Engineering a Nanobody Against UmuD

The target is the protein UmuD from Pseudomonas, with the sequence: MNIRAPHVYLVAITGESMQGVGIFDGDLAVVDRAIEPIHGHVVVALLNNEPVCKRLCKRGQEVVLLSENPKFPTRYVLEGDELSIWGVITSTVRRHV

Its site consists of several β-strands and the loops beside them. The binder is a 124-residue nanobody, which starts as: EVQLVESGGGLVRAGGSLRLSCAASLRTDDVAPLASGWFRQDPGKEREFVAAIILSDGSTSYPDSVKGRFTISKDNARNAVYLQMNNLKPEDTAVYYCAVAVLYSPRSRQYDYWGQGTQVTVSS

Predicted structure:
Amino acid sequence: MNIRAPHVYLVAITGESMQGVGIFDGDLAVVDRAIEPIHGHVVVALLNNEPVCKRLCKRGQEVVLLSENPKFPTRYVLEGDELSIWGVITSTVRRHV
Amino acid sequence: EVQLVESGGGLVRAGGSLRLSCAASLRTDDVAPLASGWFRQDPGKEREFVAAIILSDGSTSYPDSVKGRFTISKDNARNAVYLQMNNLKPEDTAVYYCAVAVLYSPRSRQYDYWGQGTQVTVSS
Repeated sequence: MNIRAPHVYLVAITGESMQGVGIFDGDLAVVDRAIEPIHGHVVVALLNNEPVCKRLCKRGQEVVLLSENPKFPTRYVLEGDELSIWGVITSTVRRHV
Repeated sequence: EVQLVESGGGLVRAGGSLRLSCAASLRTDDVAPLASGWFRQDPGKEREFVAAIILSDGSTSYPDSVKGRFTISKDNARNAVYLQMNNLKPEDTAVYYCAVAVLYSPRSRQYDYWGQGTQVTVSS
């Protein structure tokens, strides 16, 4: 993996919304903007210019952003929202020291 | 929505000191800023890099023009970043902007979100 490639980005994960898929507070996530986002990918999305980390669910024409923690609500994309699926998370790094 | 508010600017005599503050309001529950920095700009000139800090490990960088005089630091409890500016010179007169990188490119080291700026004026 070449983290210096122009389509590769890093984001710092906070909170517990994705812990059900092994993504935890304090993790560093690797995002690849060259990968076409498809149903089931974990993505960084910009919802009304706010970055979020969610699982992408495509149901026909509807896009739904899922948390991987039952304590967190599903994000529906409502009329008037601006949504961009910004990039696909391919891996995460956790420091133990 | 990410908002950055700078404070601490003002008028100071050459040789003096100022401390700038940048308070970040990040409303997302999933993603935190990875890096923060300070930039400055005189009217009619290009924006100049002044200082950067990697928020996860505290590592810093500075250009030669301010190294040894300026110090960037963070306060995680207040979600704030500071720029301590010592031994100020008239050449340091500028609007100072704070910035954060949330969607961080290691190759380009670009910043995603910017404050509105705070004026620093250093008189002789």

Each chain is numbered sequentially, without an antibody scheme, and edits are always to the binder. All structures and outcomes are computed, and none has experimental confirmation. Each trial modifies the incumbent, the best design so far, and is compared with it.

1. L103F replaces a CDR3 leucine that rests on target Trp86. The variant is predicted to bind more strongly than the starting design and becomes the incumbent. Phe103 keeps that contact and adds target Val11 and Val44, so the larger ring probably fills this hydrophobic patch better.

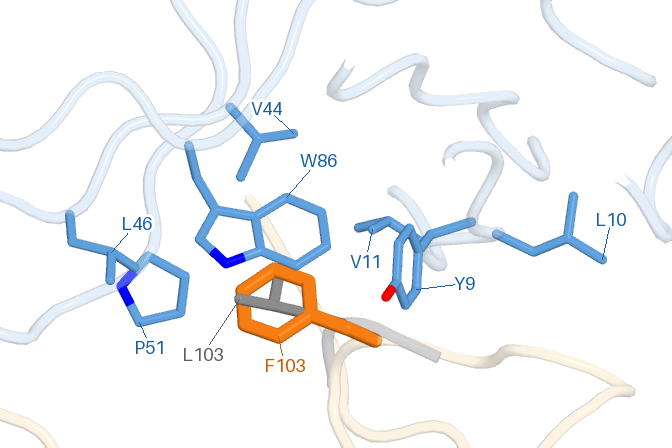
L103F is shown by Val11, Val44 and Trp86, with the old side chain gray, the new one orange and target residues blue. In every panel, a dashed line is a polar contact in that particular model; the text goes by what most predictions agree on, which may be fewer bonds.

2. S56W changes a CDR2 serine with no steady contact, and Y104W a tyrosine that packs and pairs backbones with target Leu10. Once they are made, the binder is expected to grip more tightly, and both are kept. Trp56 lies against target Leu28, Val93 and Arg95 and hydrogen-bonds to Gly26 and Arg95. Binder Trp104 retains only the backbone pairing. The new CDR2 contacts offer a plausible explanation, though neither edit is isolated here.

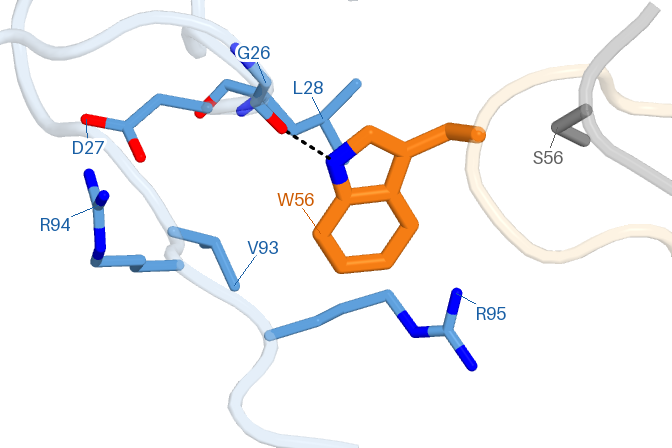
S56W is shown with target Gly26, Leu28, Val93 and Arg95.

3. D30M, L34Y and W104I come together. In CDR1, Asp30 forms a salt bridge with target Lys54 and hydrogen bonds with Thr14, Ser17 and Cys53. Binder Leu34 covers target Leu10, Ala12 and Leu28, while binder Trp104 pairs with Leu10. Introducing the edits lowers predicted affinity. Of the old polar bonds, Met30 keeps only the backbone link to target Thr14. In the binder, Tyr34 finds no steady partner and Trp56 loses its hydrogen bonds; any of these losses may contribute.

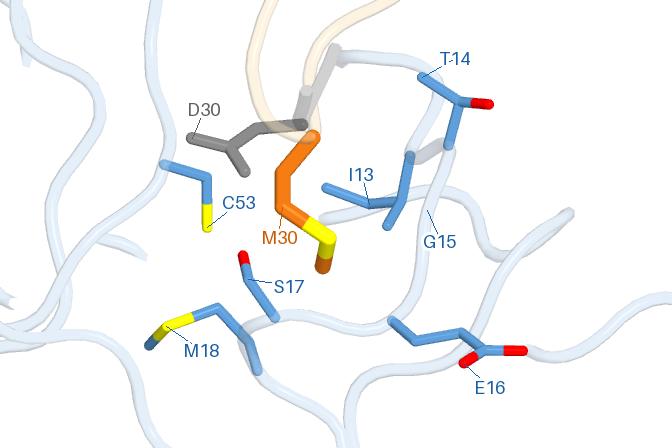
D30M is shown with target Thr14, Ser17 and Cys53.

4. L34I alters the leucine over target Leu10, Ala12 and Leu28, and F103L removes the ring from target Val11, Val44, Leu46 and Trp86. Following these edits, the modelled complex shows impaired binding. Ile34 keeps the same partners, whereas Leu103 finds some new ones but no longer reaches target Val44 or Leu46, perhaps leaving that patch underfilled.

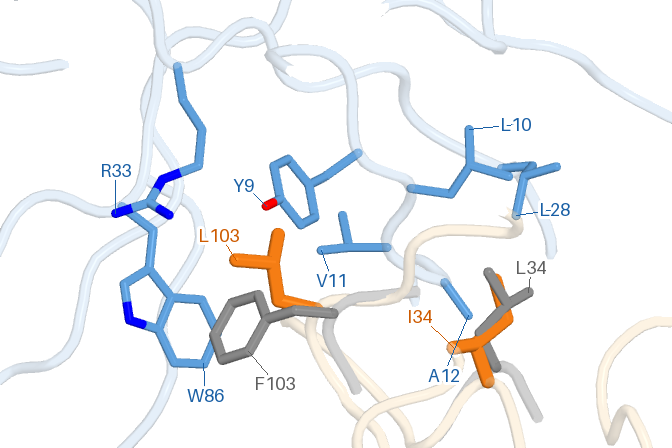
F103L and L34I are shown with target Leu10, Val11, Leu28 and Trp86.

5. W56Q replaces the tryptophan that spans target Gly26, Leu28, Val93 and Arg95. Grafting it onto the incumbent loosens the predicted grip. Gln56 touches only target Leu28. This lone edit shows that the tryptophan contributes, presumably by combining broad packing with hydrogen bonding.

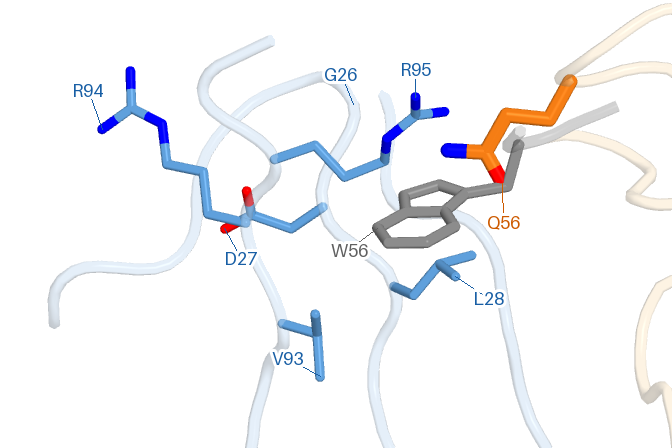
W56Q is shown with target Gly26, Leu28, Val93 and Arg95.

6. T28S trims a CDR1 threonine that grazes target Thr14, and D57E lengthens a CDR2 aspartate lying against target Arg95. The variant is predicted to bind about as strongly as the incumbent, which stays. Ser28 packs against target Pro51 and bonds to its backbone, while Glu57 scarcely reaches the arginine. A small gain and a small loss may cancel.

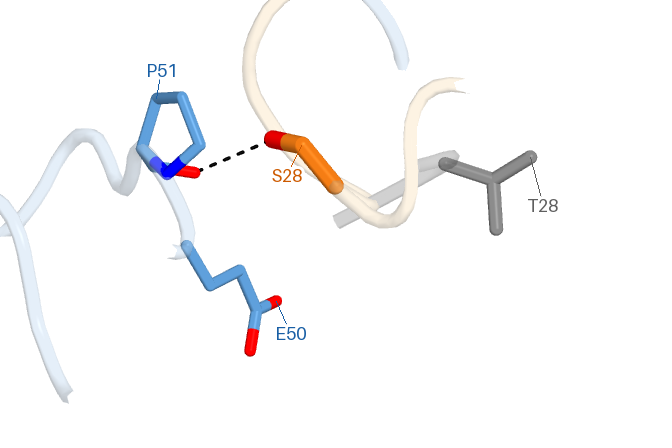
T28S is shown by target Glu50 and Pro51, with the old binder laid onto the new pose.

7. P33Q changes a proline that brushes target Ala12, F103M the ring in the target's Trp86 patch, and P106F a proline on target Leu10. With these made, the binder is expected to grip about as tightly, and none is kept. Gln33 remains marginal, Met103 holds the patch except for target Val44, and Phe106 adds target Ile3. Flexible, nonpolar methionine may be a fair substitute for the ring in this combination.

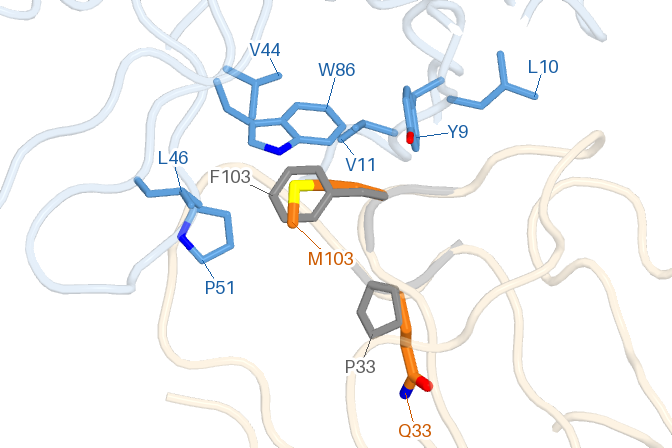
F103M and P33Q are shown with target Val11, Val44, Leu46 and Trp86.

8. D30W removes the aspartate bonded to target Ser17, Cys53 and Lys54, and R107D reverses a CDR3 charge at the fringe of target Arg4, Ala5 and Pro6. Introducing them sharply lowers predicted affinity. Trp30 lies on target Pro51 and Val52 without the old side-chain bonds. Binder Asp107 and Asp29 form salt bridges with target Arg4 and Lys54 respectively, but these may not offset placing a bulky ring in a polar spot.

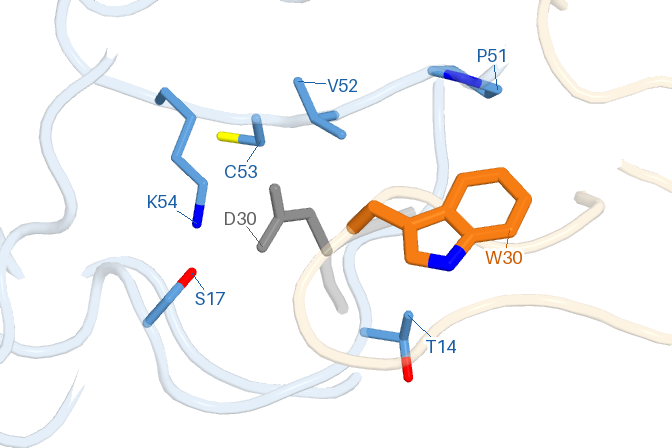
D30W is shown with target Ser17, Pro51, Val52 and Lys54.

9. L34F enlarges the leucine over target Leu10, Ala12 and Leu28, and V102L a CDR3 valine on target Pro51. The resulting complex shows improved computed binding, and both edits carry forward. Phe34 adds target Val11, while Leu102 keeps the valine's partner. Fuller coverage of the nonpolar strands is a likely reason, though the credit cannot be divided.

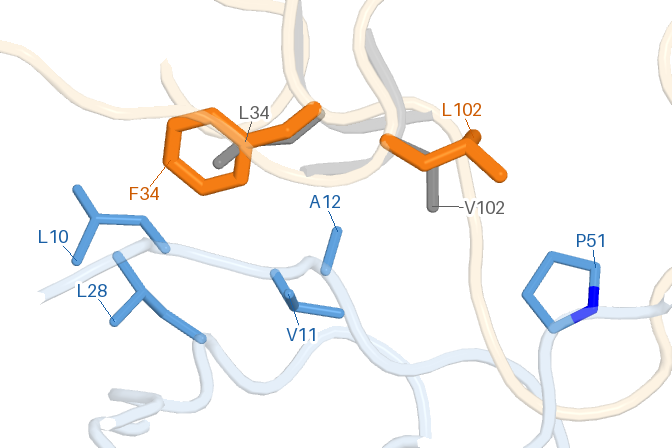
L34F and V102L are shown with target Leu10, Val11, Ala12, Leu28 and Pro51.

10. D57G deletes the side chain that leans on target Arg95. Grafting it onto the incumbent loosens the modelled grip. Gly57 hardly meets the arginine. Lost packing, the loss of a complementary charge or a more flexible CDR2 could each be responsible.

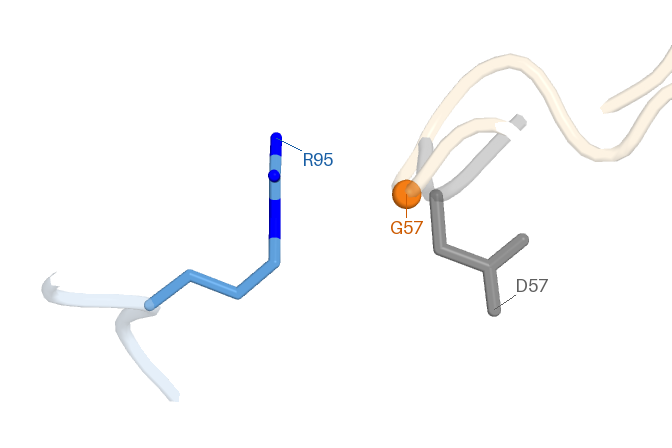
D57G is shown with target Arg95.

11. A32G changes an alanine that pairs backbones with target Ala12 and touches Thr14. W56I replaces the ring spanning target Gly26, Leu28, Val93 and Arg95, and P106V the proline on target Leu10. The variant is predicted to bind about as strongly, so the incumbent stays. Gly32 keeps the pairing, Ile56 retains target Leu28 and Arg95, and binder Val106 makes only glancing contact. A new hydrogen bond from binder Val31 to target Thr14 may compensate, but the contacts do not fully explain the tie.

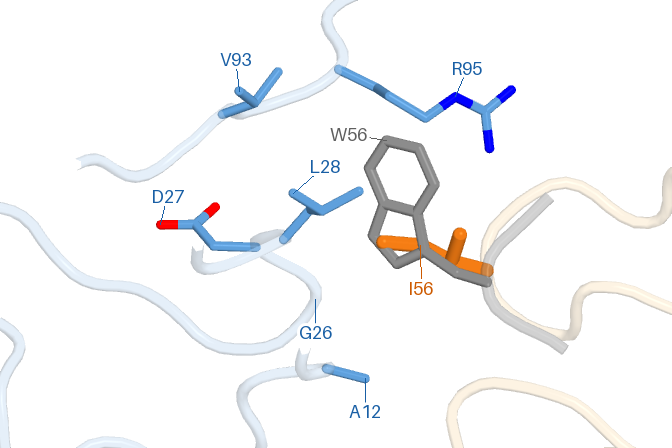
W56I is shown with target Gly26, Leu28, Val93 and Arg95.

12. V31D changes a CDR1 valine on target Val11 and Pro51, P106I the proline on target Leu10, and Y113R a CDR3 tyrosine without a steady partner. Once they are made, the binder is expected to grip far more loosely. No reliable pose emerges, so new contacts cannot be read. Placing a charge against nonpolar residues is one possible cause.

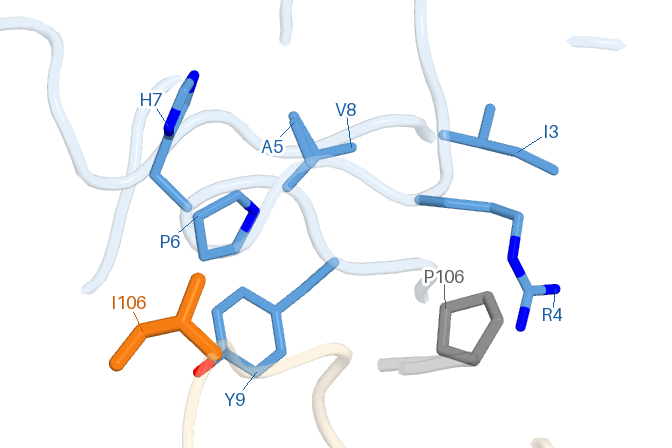
P106I is shown by target Ile3, Arg4 and Tyr9, with the variant laid onto the earlier design's pose.

13. T28I replaces a threonine now bonded to the backbone of target Pro51, F103Q the ring on target Val44 and Trp86, and Y113M the unengaged tyrosine. Introducing them greatly lowers predicted affinity. Ile28 loses the bond, Met113 remains unengaged, and Gln103 trades target Val44 for Tyr9. Binder Trp56 also loses its hydrogen bonds. A polar amide probably suits the hydrophobic patch poorly, although its effect is not isolated.

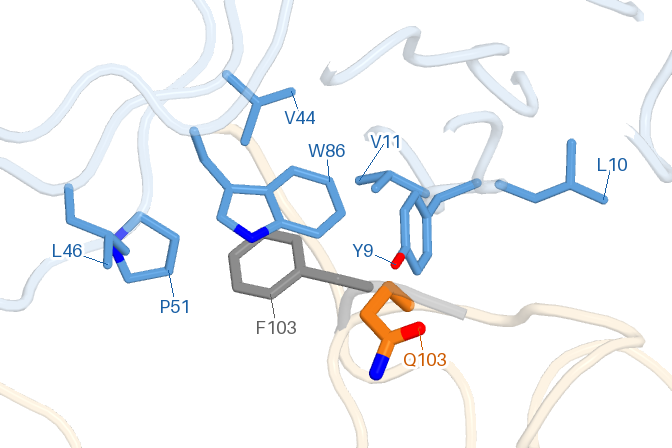
F103Q is shown with target Tyr9, Val44 and Trp86.

14. F103L takes the ring off target Val44 and Trp86, and S105A strips the hydroxyl from a serine on target Tyr9. Following these edits, modelled binding is severely impaired. The pose shifts. Ala105 still meets target Tyr9, but Leu103 misses target Val44, as in trial 4, suggesting that leucine lacks the reach needed here.

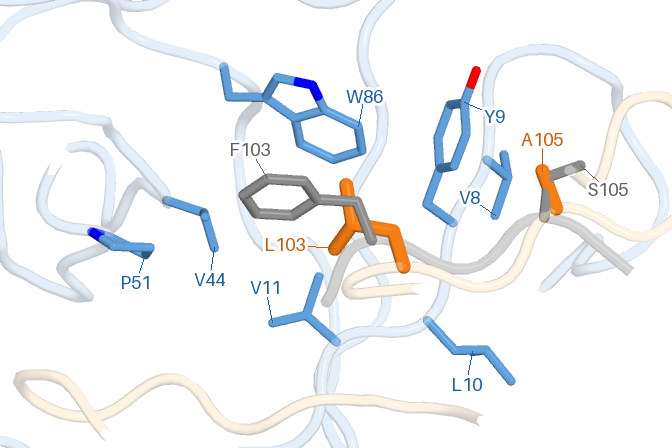
F103L and S105A are shown with target Tyr9, Val11, Val44 and Trp86.

15. V31D, W104Y and P106I alter the valine on target Val11 and Pro51 and the tryptophan and proline on target Leu10. Grafting them onto the incumbent greatly loosens the predicted grip. The binder cannot be placed with confidence. Tyr104 is accommodated in the starting design, so suspicion falls on the edits shared with trial 12, V31D and P106I, which cannot be separated.

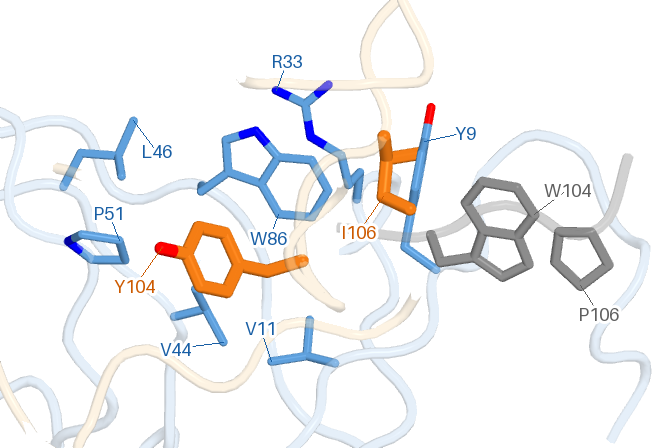
W104Y and P106I are shown by target Tyr9, Val11 and Trp86, with the variant laid onto the earlier design's pose.

16. R27H changes a CDR1 arginine that skims target Glu50, and T28N the threonine bonded to target Pro51. The variant is predicted to bind about as strongly as the incumbent and is not kept. His27 has no steady partner, and Asn28 only brushes target Thr14, so the threonine's bond appears dispensable.

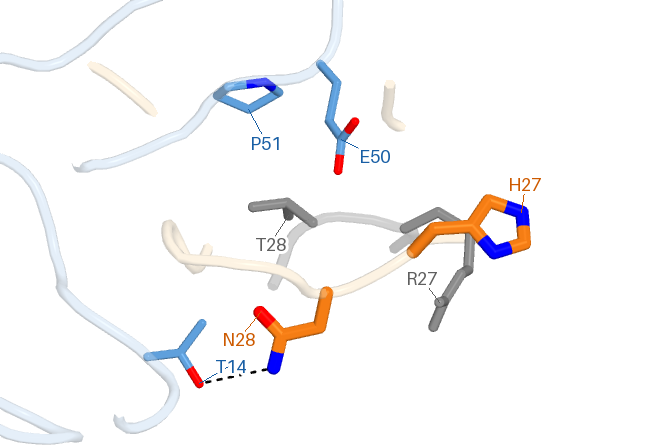
T28N and R27H are shown with target Thr14, Glu50 and Pro51.

17. W56F shrinks the ring across target Gly26, Leu28, Val93 and Arg95, and R107D replaces the arginine near target Arg4 and Pro6. Once they are made, the expected grip is about the same, and the incumbent stays. Phe56 loses the hydrogen bonds but packs against target Ala12, Asp27, Leu28 and Arg95. Binder Asp107 forms a salt bridge with target Arg4, which may help make up the difference.

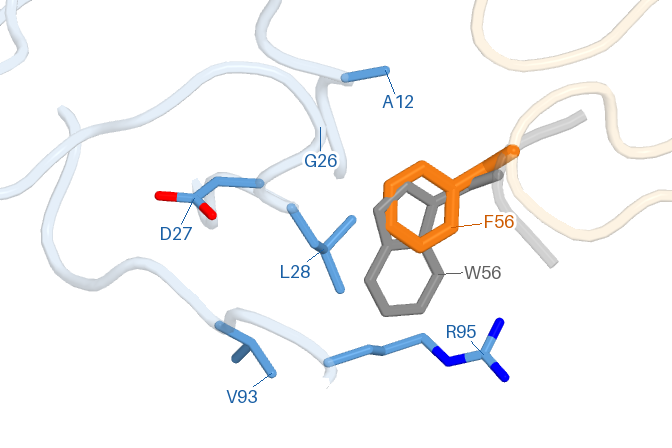
W56F is shown with target Ala12, Asp27, Leu28 and Arg95.

18. D30Y, P33R and F34K all lie in CDR1. They replace the aspartate bridging to target Lys54, the proline near target Ala12, and the ring on target Leu10, Val11, Ala12 and Leu28. Introducing them lowers computed affinity steeply. There is no dependable pose to inspect, but lysine on a nonpolar surface and bulk at binder position 30 are both plausible liabilities.

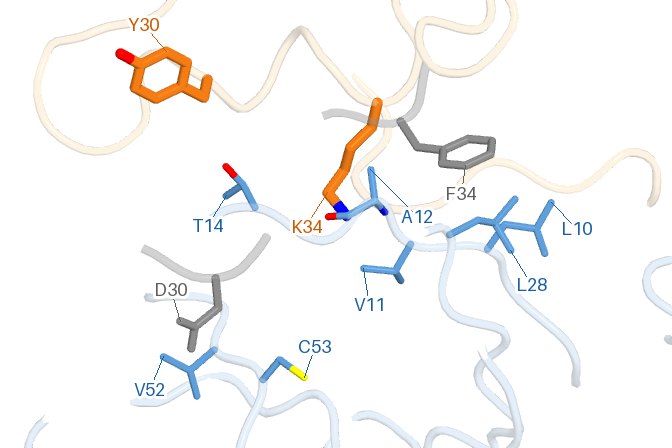
D30Y and F34K are shown by target Leu10, Thr14, Leu28 and Cys53, with the variant laid onto the earlier design's pose.

19. D30G removes the side chain bonded to target Ser17, Cys53 and Lys54, L102D changes the leucine on target Pro51, and S105Q the serine on target Tyr9. Following these edits, the complex shows improved predicted binding, and all are kept. Gln105 hydrogen-bonds to the backbone of target Arg4, Ala5 and Val8 and packs against Pro6 and Tyr9. Binder Asp102 makes little contact. Gly30 keeps its backbone bond to target Thr14, while binder Asp29 engages target Gly15, Glu16, Ser17 and Lys54. Glycine may let its neighbour take over the polar role while glutamine secures the target's N-terminal segment, but no edit is tested alone.

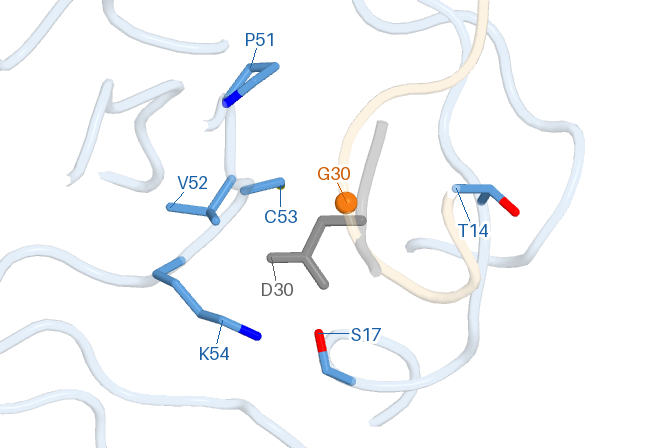
D30G is shown with target Thr14, Ser17, Cys53 and Lys54.

The best design overall comes from trial 19 and is predicted to bind far better than the start, with a confidently modelled interface. It carries D30G, L34F, S56W, V102D, L103F, Y104W and S105Q: EVQLVESGGGLVRAGGSLRLSCAASLRTDGVAPFASGWFRQDPGKEREFVAAIILWDGSTSYPDSVKGRFTISKDNARNAVYLQMNNLKPEDTAVYYCAVADFWQPRSRQYDYWGQGTQVTVSS

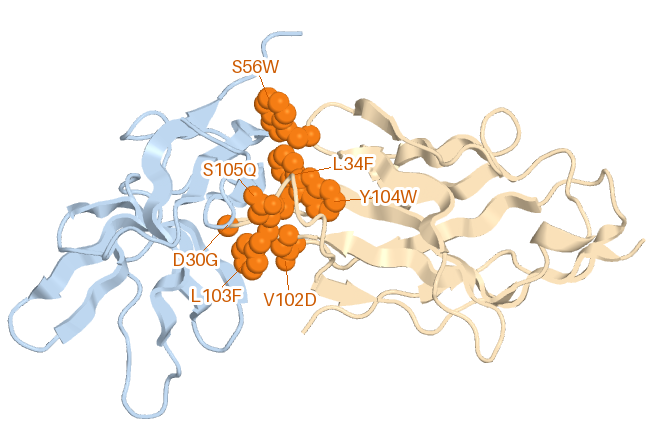
The final complex is shown with the target pale blue, the binder pale orange and the side chains that differ from the start as orange spheres.

The predictions favor a binder that pairs backbones with this target and covers its nonpolar strands with large side chains. Binder positions 30, 32 and 104 supply the pairing, with target Thr14, Ala12 and Leu10. Phenylalanine suits position 103, by target Val44 and Trp86, and position 34, over target Leu10 and Leu28. Position 56 favors tryptophan, although phenylalanine and isoleucine hold level alongside other edits.

Around this core, the predictions favor polar residues: aspartate at 57 beside target Arg95, an aspartate at 29 or 30 facing target Lys54, and glutamine at 105 reaching the target's N-terminal backbone. Binder positions 27 and 28 appear tolerant.

The clearest things to avoid are glutamine at 56 and glycine at 57, each of which lowers predicted binding alone. On the weaker evidence of combined edits, the predictions also disfavor leucine or glutamine at 103, bulky residues at 30, tyrosine or lysine at 34, and aspartate at 31 together with isoleucine at 106.